Side-chain swaps in a nanobody against a bacterial SnoaL-like protein

The target is a bacterial SnoaL-like domain-containing protein, possibly just one domain of it.

Target sequence: METTQIEAKAKEFIDALHALEQGRADDANQLAALFAQNATLRNAALDNKEAEIKGADQILRFWIEYKETLGEVFSRFHHVIASDKAAGLFWTTTGVNPAGEAVNYHGSTLLQFGSEGKIEFFRGYYDTRELVVKSDS

Starting nanobody: QVQLQESGGGLVQPGGSLRLSCAASGTSVRDNAMGWYRQAPGKERELVASIMSDGTIFYAESVEGRFTISRDNVKNTLYLQMNSLKPEDTAMYYCRDIEKFSWGQGTQVTVSS

In silico complex, binder last:
């Protein structure tokens, strides 16, 4: 796909994520619909960083859990960088989780697209050490 | 420091219209995601409408087609045009800077015959 088409697909993901973040858990359906039936997803929040989630049903459950775990958050996307098959998204997420605790972290997301414009691979990257103070510099 | 001042609430008959305003300082309605929320007595606060920095707009299903969110970047003011008001729209309405988690004090909207 052309780079501008990949940018537009990345925007669709961003809009669907914003809808989920502002809405309810069932808004995860429209976000999950952007993924291919056989898509894979990896995210640092999974209990095993090497674990993959595969398939539409599991990806929908992941996004429902995202909403339920993080609660009311907002992701600001600072940069979107696109190639002819992938987008890199760079973001900061802030908010308050359901326990009333502050959420504030940043990271990046890799989206890889199939020929039909569905997401075939998603990888979220963030530094979990932002949740722990480091003193080595 | 973010300060948000809502105005324009009041008593209106079913089917009527109101326009809410939110004057902002210490933030930019252009640069930050901004929103309107409401809370009816005994209910949780809920999103009514939001506008992202790039102009993307979201509405709750219960108000879509009846309410319009907008902003004036020069006046640094957020608006909510509320048409075809129903008794179910009765609530305290709050302006919010979504990214800074800042709230106004609210303006009451009451829809009753």
């Amino acid at each position: 796909m052309e780079t501008t088409q990949i940018e537009a697909k990345a925007k669709e993901f961003i809009d669907a994520l914003h809808a989920l973040e502002q809405g309810r858990a069932d808004d995860a359906n429209q976000l999950a619909a952007l993924f291919a039936q056989n898509a894979t997803l990896r995210n640092a929040a999974l209990d095993n960083k090497e674990a993959e989630i595969k398939g539409a049903d599991q990806i929908l459950r992941f996004w429902i859990e995202y909403k339920e775990t993080l609660g009311e958050v907002f992701s600001r996307f600072h940069h979107v960088i696109a190639s002819d098959k992938a987008a890199g998204l760079f973001w900061t997420t802030t908010g308050v989780n359901p326990a009333g605790e502050a959420v504030n972290y940043h990271g990046s997301t890799l989206l890889q697209f199939g020929s039909e414009g569905k997401i075939e691979f998603f990888r979220g990257y963030y530094d979990t050490r932002e949740l722990v103070v480091k003193s080595d510099s | 420091q973010v300060q948000l001042q809502e105005s324009g609430g009041g008593l209106v008959q079913p089917g009527g219209s109101l326009r809410l305003s939110c004057a902002a300082s210490g933030t930019s309605v252009r640069d930050n995601a901004m929103g309107w929320y409401r809370q009816a007595p005994g209910k949780e606060r809920e999103l009514v409408a939001s506008i992202m920095s790039d102009g993307t707009i979201f509405y709750a299903e219960s108000v879509e087609g009846r309410f319009t969110i907008s902003r004036d970047n020069v006046k640094n003011t957020l608006y909510l045009q509320m048409n075809s008001l129903k008794p179910e729209d009765t609530a305290m309405y709050y302006c919010r800077d979504i990214e800074k988690f800042s709230w106004g004090q609210g303006t009451q909207v009451t829809v009753s015959s």

The site spans a helical stretch of the target, including Lys11, Asp15, His18, Ala19 and Gln22, and strands carrying Glu72, Phe74, Arg76, Thr94 and Val96. Numbering runs sequentially along each chain, with no antibody scheme. All structures and outcomes here are computed, and none is measured. Every swap is in the nanobody, and each variant is compared with the baseline, the best design up to that point.

What does I98Y/F101L do in CDR3?

Prediction: This variant is expected to be a much weaker binder. In the baseline, Ile98 rests against the target's Phe74, and Phe101 against its Thr94 and Gly95. With a larger ring at one position and a ring removed at the other, the nanobody has no reliable placement, and the swaps cannot be judged separately.

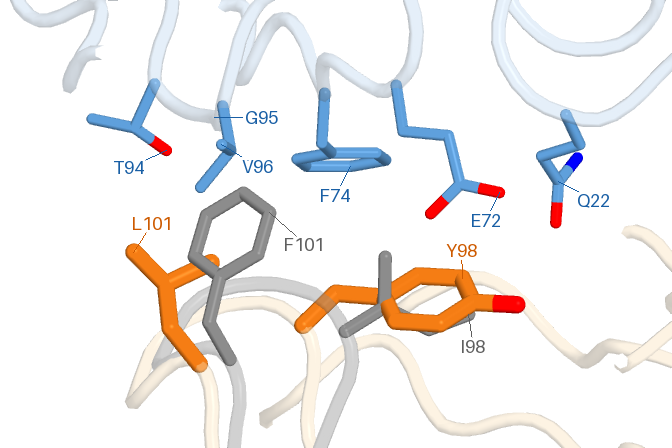
I98Y/F101L laid onto the baseline pose near the target's Phe74, Thr94 and Gly95, with old side chains gray, new ones orange and target residues blue. In every panel, a dashed line is a polar contact in that particular model; the text goes by what most predictions agree on, which may be fewer bonds.

What about I98Y alone?

Prediction: It is a far poorer predicted binder, again with an uncertain pose, so this swap is enough to do the damage. Isoleucine's compact, branched shape may suit the target's Phe74 better than tyrosine's flat ring does.

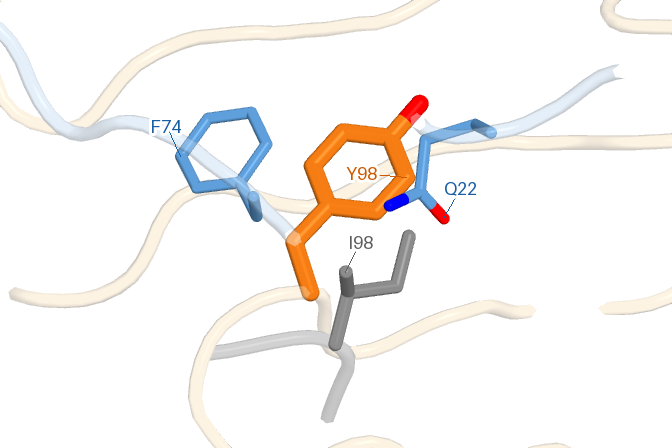
I98Y beside the target's Gln22 and Phe74.

How does A33L fare in CDR1?

Prediction: A much weaker binder is expected. Ala33 touches the target's Phe74 with just a methyl group, and with leucine no dependable pose emerges. Both are nonpolar, so the likely problem is lack of room.

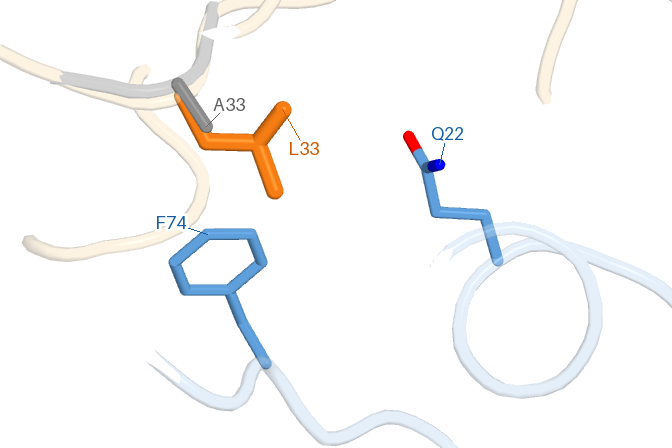
A33L laid onto the baseline pose, with the target's Gln22 and Phe74.

What follows from R96N/E99V in CDR3?

Prediction: The result is a far poorer predicted binder. The nanobody's Arg96 forms a salt bridge with the target's Glu72, while Glu99 forms one with Arg76 and lies against Phe74. Neutral replacements cannot keep these charge pairs, which may be why the pose becomes uncertain, though neither swap is isolated.

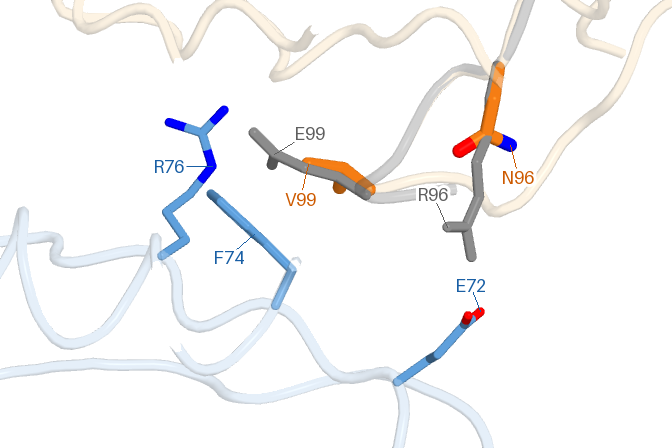
R96N/E99V laid onto the baseline pose, with the target's Glu72, Phe74 and Arg76.

How does I98M compare?

Prediction: It is expected to be a much weaker binder, and it cannot be placed with confidence. Methionine is nonpolar and close to isoleucine in size, but unbranched and more flexible. The contact with the target's Phe74 seems to depend on shape as well as greasiness.

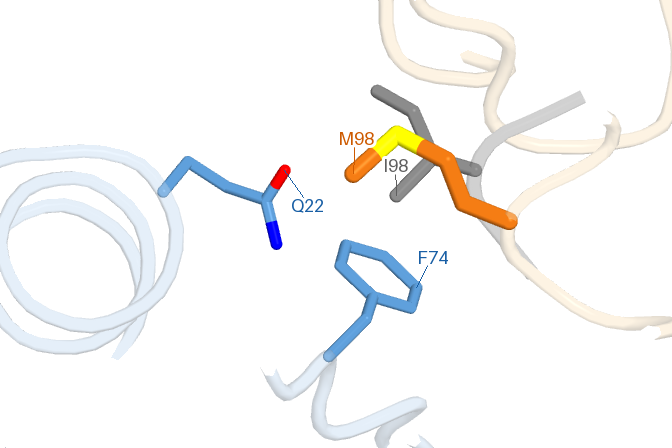
I98M beside the target's Gln22 and Phe74.

What does M52Q do in CDR2?

Prediction: This is a better predicted binder. Met52 lies against the target's His18 and Phe74, whereas Gln52 hydrogen-bonds to its Gln22. Elsewhere in the nanobody, framework Tyr37 gains a hydrogen bond to the backbone of Gln22, and Phe58 and Ile98 come into contact with that same residue. An amide can both donate and accept hydrogen bonds, and this one appears to help the nanobody close around Gln22. M52Q joins the baseline.

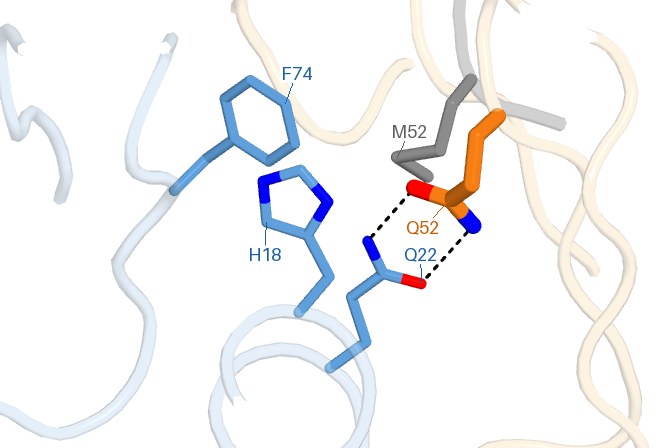
M52Q with the target's His18, Gln22 and Phe74.

What happens with S53T/F58S, both in CDR2?

Prediction: The variant is expected to be a far weaker binder, with no trustworthy pose. Ser53 only grazes the target's Arg76, but Phe58 covers Asp15, His18, Ala19 and Gln22. Serine cannot span that helical surface, making F58S the likelier cause, although the pair does not prove it.

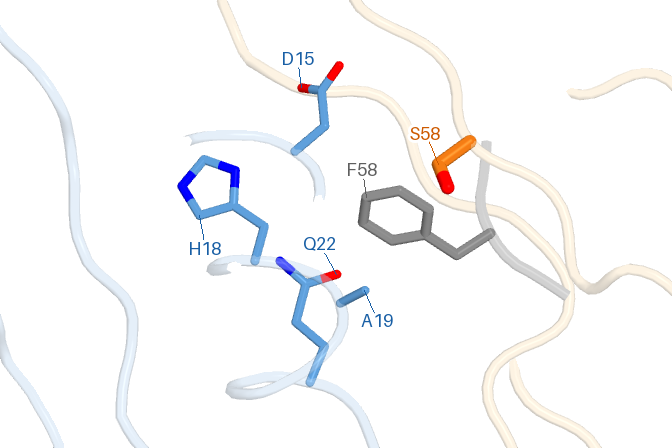
F58S with the target's Asp15, His18, Ala19 and Gln22.

And Q52Y/R96L, in CDR2 and CDR3?

Prediction: This makes a much poorer predicted binder, whose position on the target is uncertain. Tyrosine replaces the amide that bonds to the target's Gln22, and leucine removes the charge of Arg96, which in this baseline only brushes Glu72. Either change could contribute.

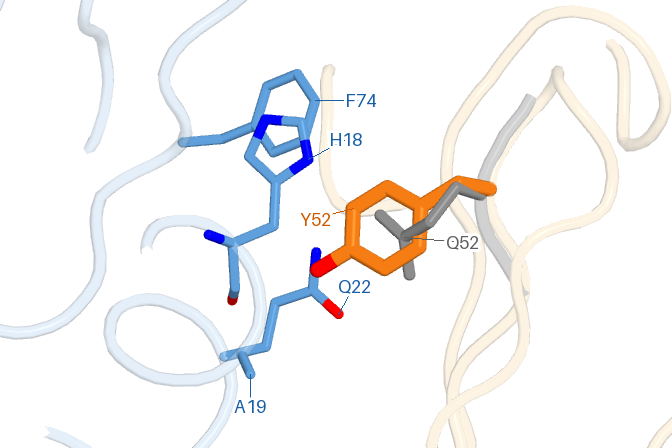
Q52Y laid onto the baseline pose, with the target's His18, Ala19, Gln22 and Phe74.

What is the effect of S50A in CDR2?

Prediction: The nanobody is expected to be a much weaker binder. Ser50 hydrogen-bonds to the target's Gln22, and alanine lacks the hydroxyl needed to do so. That so small a change leaves no reliable pose suggests this bond is an anchor.

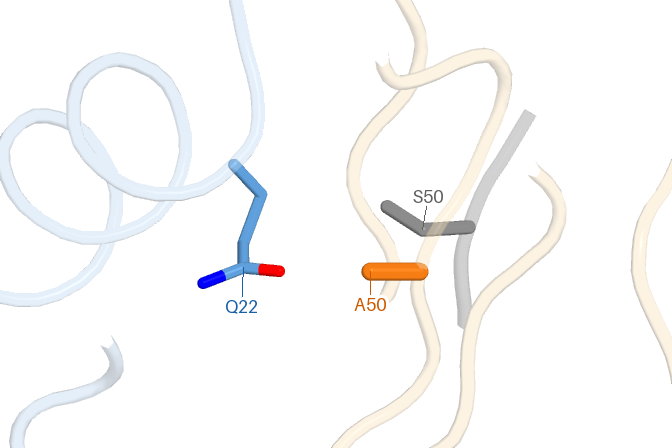
S50A beside the target's Gln22.

How does F58V/F101N fare?

Prediction: It is a far poorer predicted binder. Val58 makes no lasting contact with the target, where phenylalanine covered the helix from Asp15 to Gln22. Position 101 changes less: Phe101 now only skims the target's Glu72, and Asn101 skims Glu72 and Val96. The contacts point toward position 58, without isolating it.

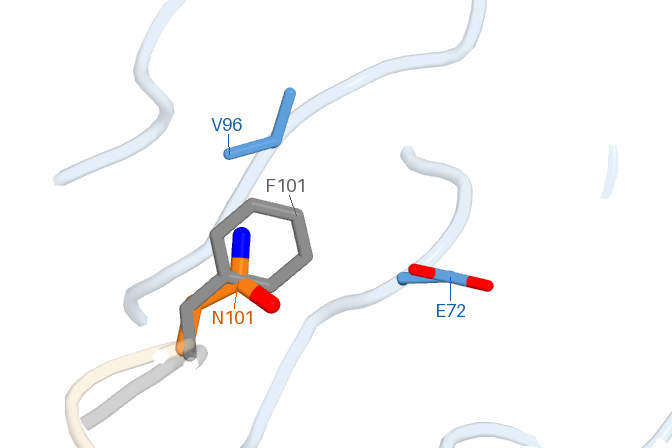
F101N with the target's Glu72 and Val96.

What does F58T/I98G bring?

Prediction: A far weaker binder is expected. Threonine is much smaller than the ring lying along the target's helix, and glycine removes the side chain that touches its Gln22 and Phe74. Losing both surfaces plausibly explains why no convincing pose is found.

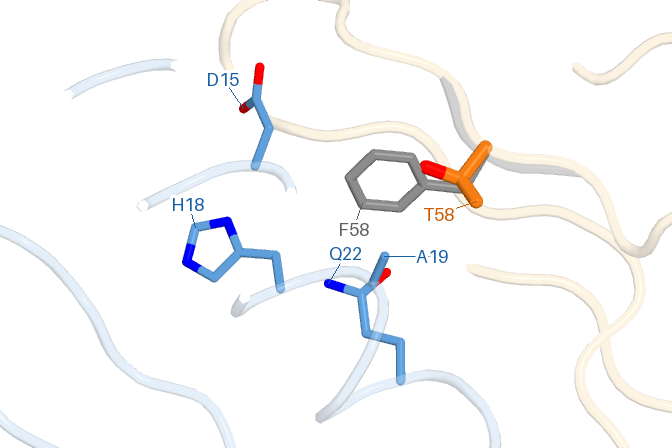
F58T laid onto the baseline pose, with the target's Asp15, His18, Ala19 and Gln22.

What about F58Y?

Prediction: This is a much poorer predicted binder. Tyr58 keeps contact with the target's Ala19 and gains a hydrogen bond to Asp27, but loses Asp15, His18 and Gln22. The added hydroxyl may draw the ring out of position, and the new bond apparently does not repay the lost packing.

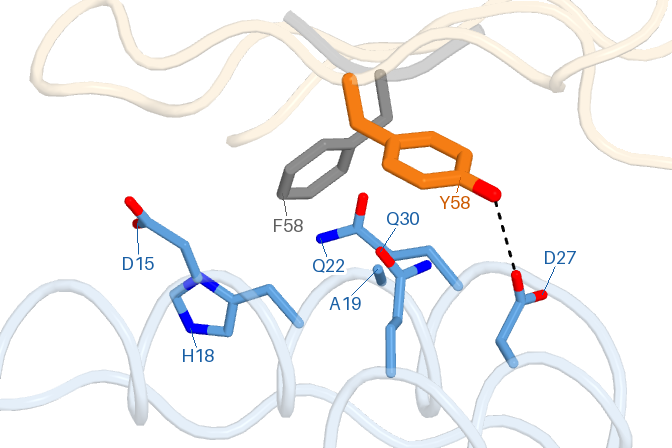
F58Y with the target's Asp15, His18, Ala19, Gln22, Asp27 and Gln30.

What is the effect of S53D in CDR2?

Prediction: The variant is expected to be a stronger binder. Where serine hardly reaches the target's Arg76, Asp53 forms a salt bridge with it. A short acidic side chain seems well placed to turn a glancing contact into a charge pair. S53D is carried forward with M52Q.

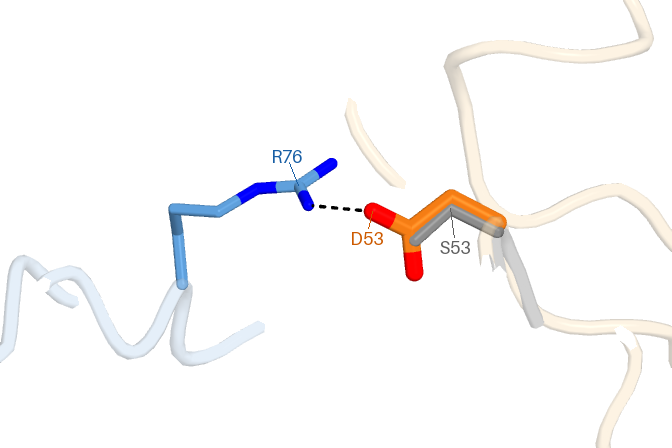
S53D beside the target's Arg76.

How does S50Y/D54S compare, within CDR2?

Prediction: It makes a far poorer predicted binder, lacking a dependable pose. Ser50 bonds to the target's Gln22, and Asp54 forms a salt bridge with its Lys11. Tyrosine holds its hydroxyl much farther out than serine does, and Ser54 has no charge to offer Lys11. Each swap's share is unknown.

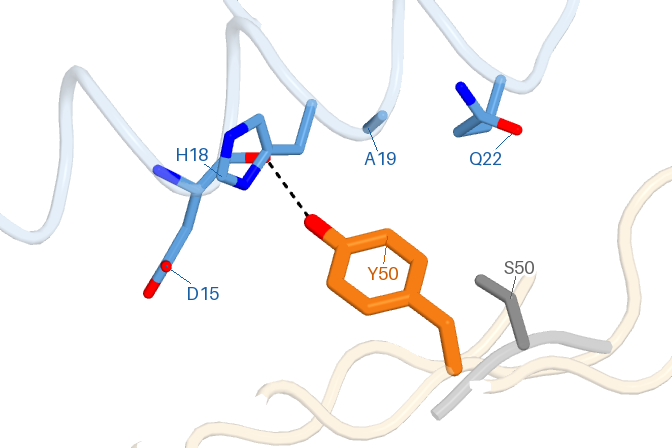
S50Y with the target's Asp15, His18, Ala19 and Gln22.

What happens with I98W/E99M in CDR3?

Prediction: This variant is expected to be a much weaker binder. Trp98 keeps isoleucine's contacts with the target's Gln22 and Phe74 and extends to Glu72 and Val73. Met99 lies against Arg76, but loses glutamate's salt bridge there and its contact with Phe74. The nanobody's Gln52 also meets the target's His18, while Phe58 leaves Gln22. The wider contact may fail to offset the lost charge pair and altered fit.

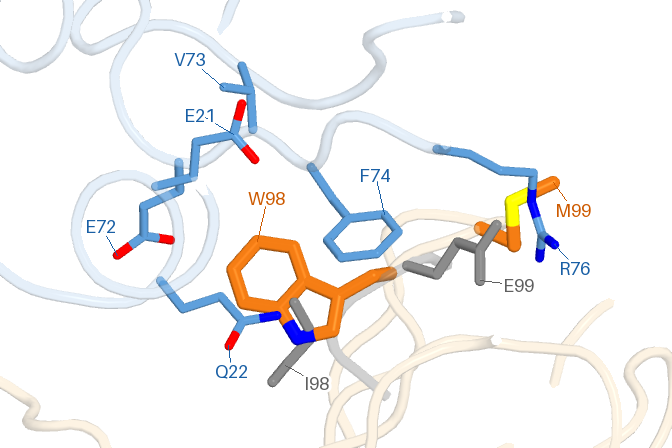
I98W/E99M with the target's Glu21, Gln22, Glu72, Val73, Phe74 and Arg76.

What does R96K/F101Y do in CDR3?

Prediction: The pair gives a better predicted binder. Arg96 has a salt bridge to the target's Glu72 in this baseline, while Lys96 hardly touches it. Phe101 rests on the target's Val73, Thr94 and Gly95, whereas Tyr101 hydrogen-bonds to Glu72 and lies against Glu72 and Val96. Tyrosine may take over as the partner of Glu72 while lysine preserves a positive charge nearby, but neither swap can be credited alone. Both enter the baseline.

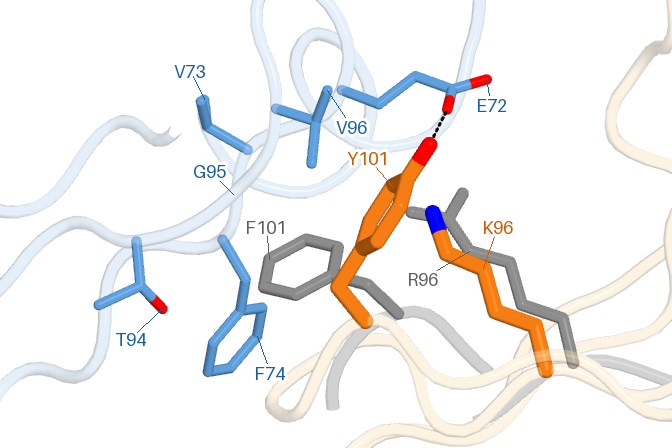
R96K/F101Y with the target's Glu72, Val73, Phe74, Thr94, Gly95 and Val96.

How does A33W fare in CDR1?

Prediction: A much weaker binder is expected, with no reliable placement. Tryptophan can stack with aromatic rings, but as with leucine, the space that alanine fills beside the target's Phe74 is probably too small.

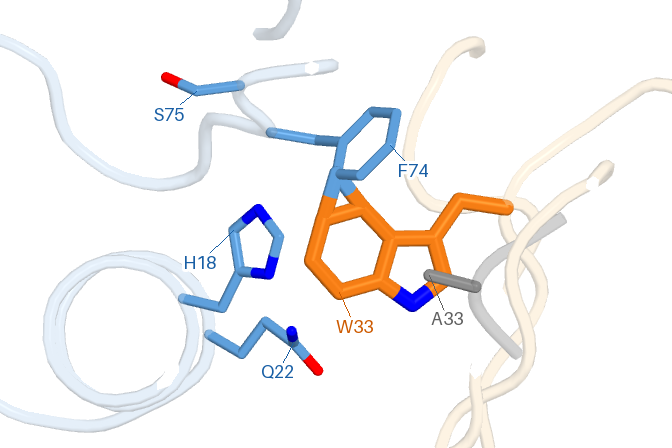
A33W with the target's His18, Gln22, Phe74 and Ser75.

What follows from F58L/Y101K?

Prediction: It is a far poorer predicted binder. Leu58 still touches the target's His18 and Ala19, but not Asp15 or Gln22. Lys101 lies against the target's Gly95 and Val96 and, despite its positive charge, does not replace tyrosine's bond to Glu72. Framework Leu47 also loses the target's Gly23. Losses on both the helical and strand sides probably contribute.

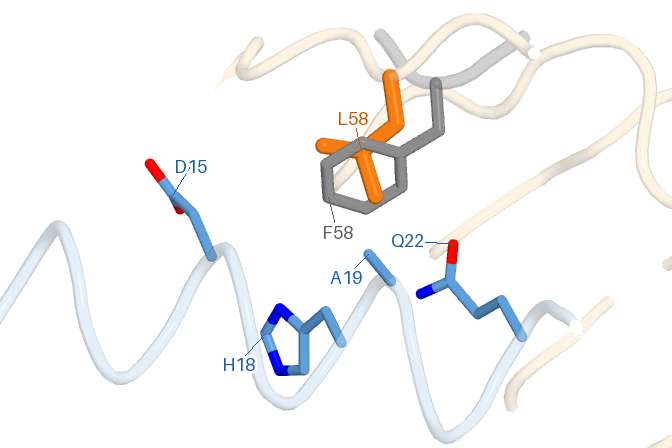
F58L with the target's Asp15, His18, Ala19 and Gln22.

The best design overall carries M52Q/S53D/R96K/F101Y. It is a far better predicted binder than the starting nanobody, and its interface is modelled with confidence.

Final nanobody: QVQLQESGGGLVQPGGSLRLSCAASGTSVRDNAMGWYRQAPGKERELVASIQDDGTIFYAESVEGRFTISRDNVKNTLYLQMNSLKPEDTAMYYCKDIEKYSWGQGTQVTVSS

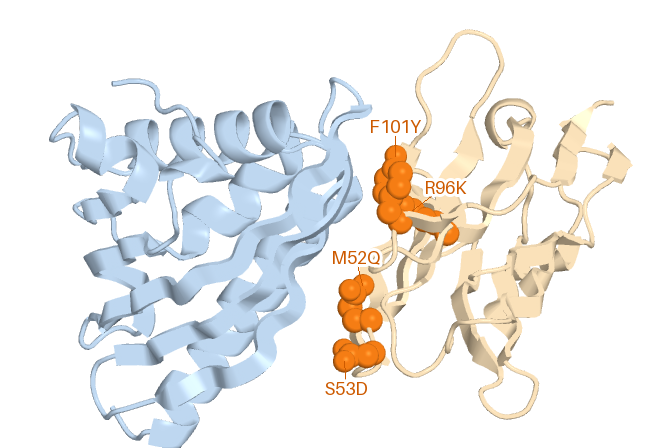
The whole final complex, with the target pale blue, the nanobody pale orange and side chains that differ from the start as orange spheres.

What does this target want from a binder?

The predictions favor surrounding the target's Gln22 with hydrogen-bond partners: a small hydroxyl at nanobody position 50, an amide at 52, and Tyr37 reaching its backbone, with Leu47 packed alongside. They favor phenylalanine at 58, lying along the helix. Beside the target's Phe74, they favor tiny alanine at 33 and branched isoleucine at 98.

Charges are best matched in these models. The nanobody's Asp53 and Glu99 pair with the target's Arg76, and Asp54 and Thr56 engage Lys11, although Asp54 also sits near the like-charged Asp15. The target's Glu72 takes a salt bridge from framework Arg45 and a hydrogen bond from Tyr101, a residue favored together with Lys96.

The predictions argue against enlarging position 33, removing the hydroxyl at 50, or replacing Phe58 or Ile98, even with close relatives. Removing the charge at 54, 96 or 99 also looks unfavorable, though that evidence comes only from paired swaps.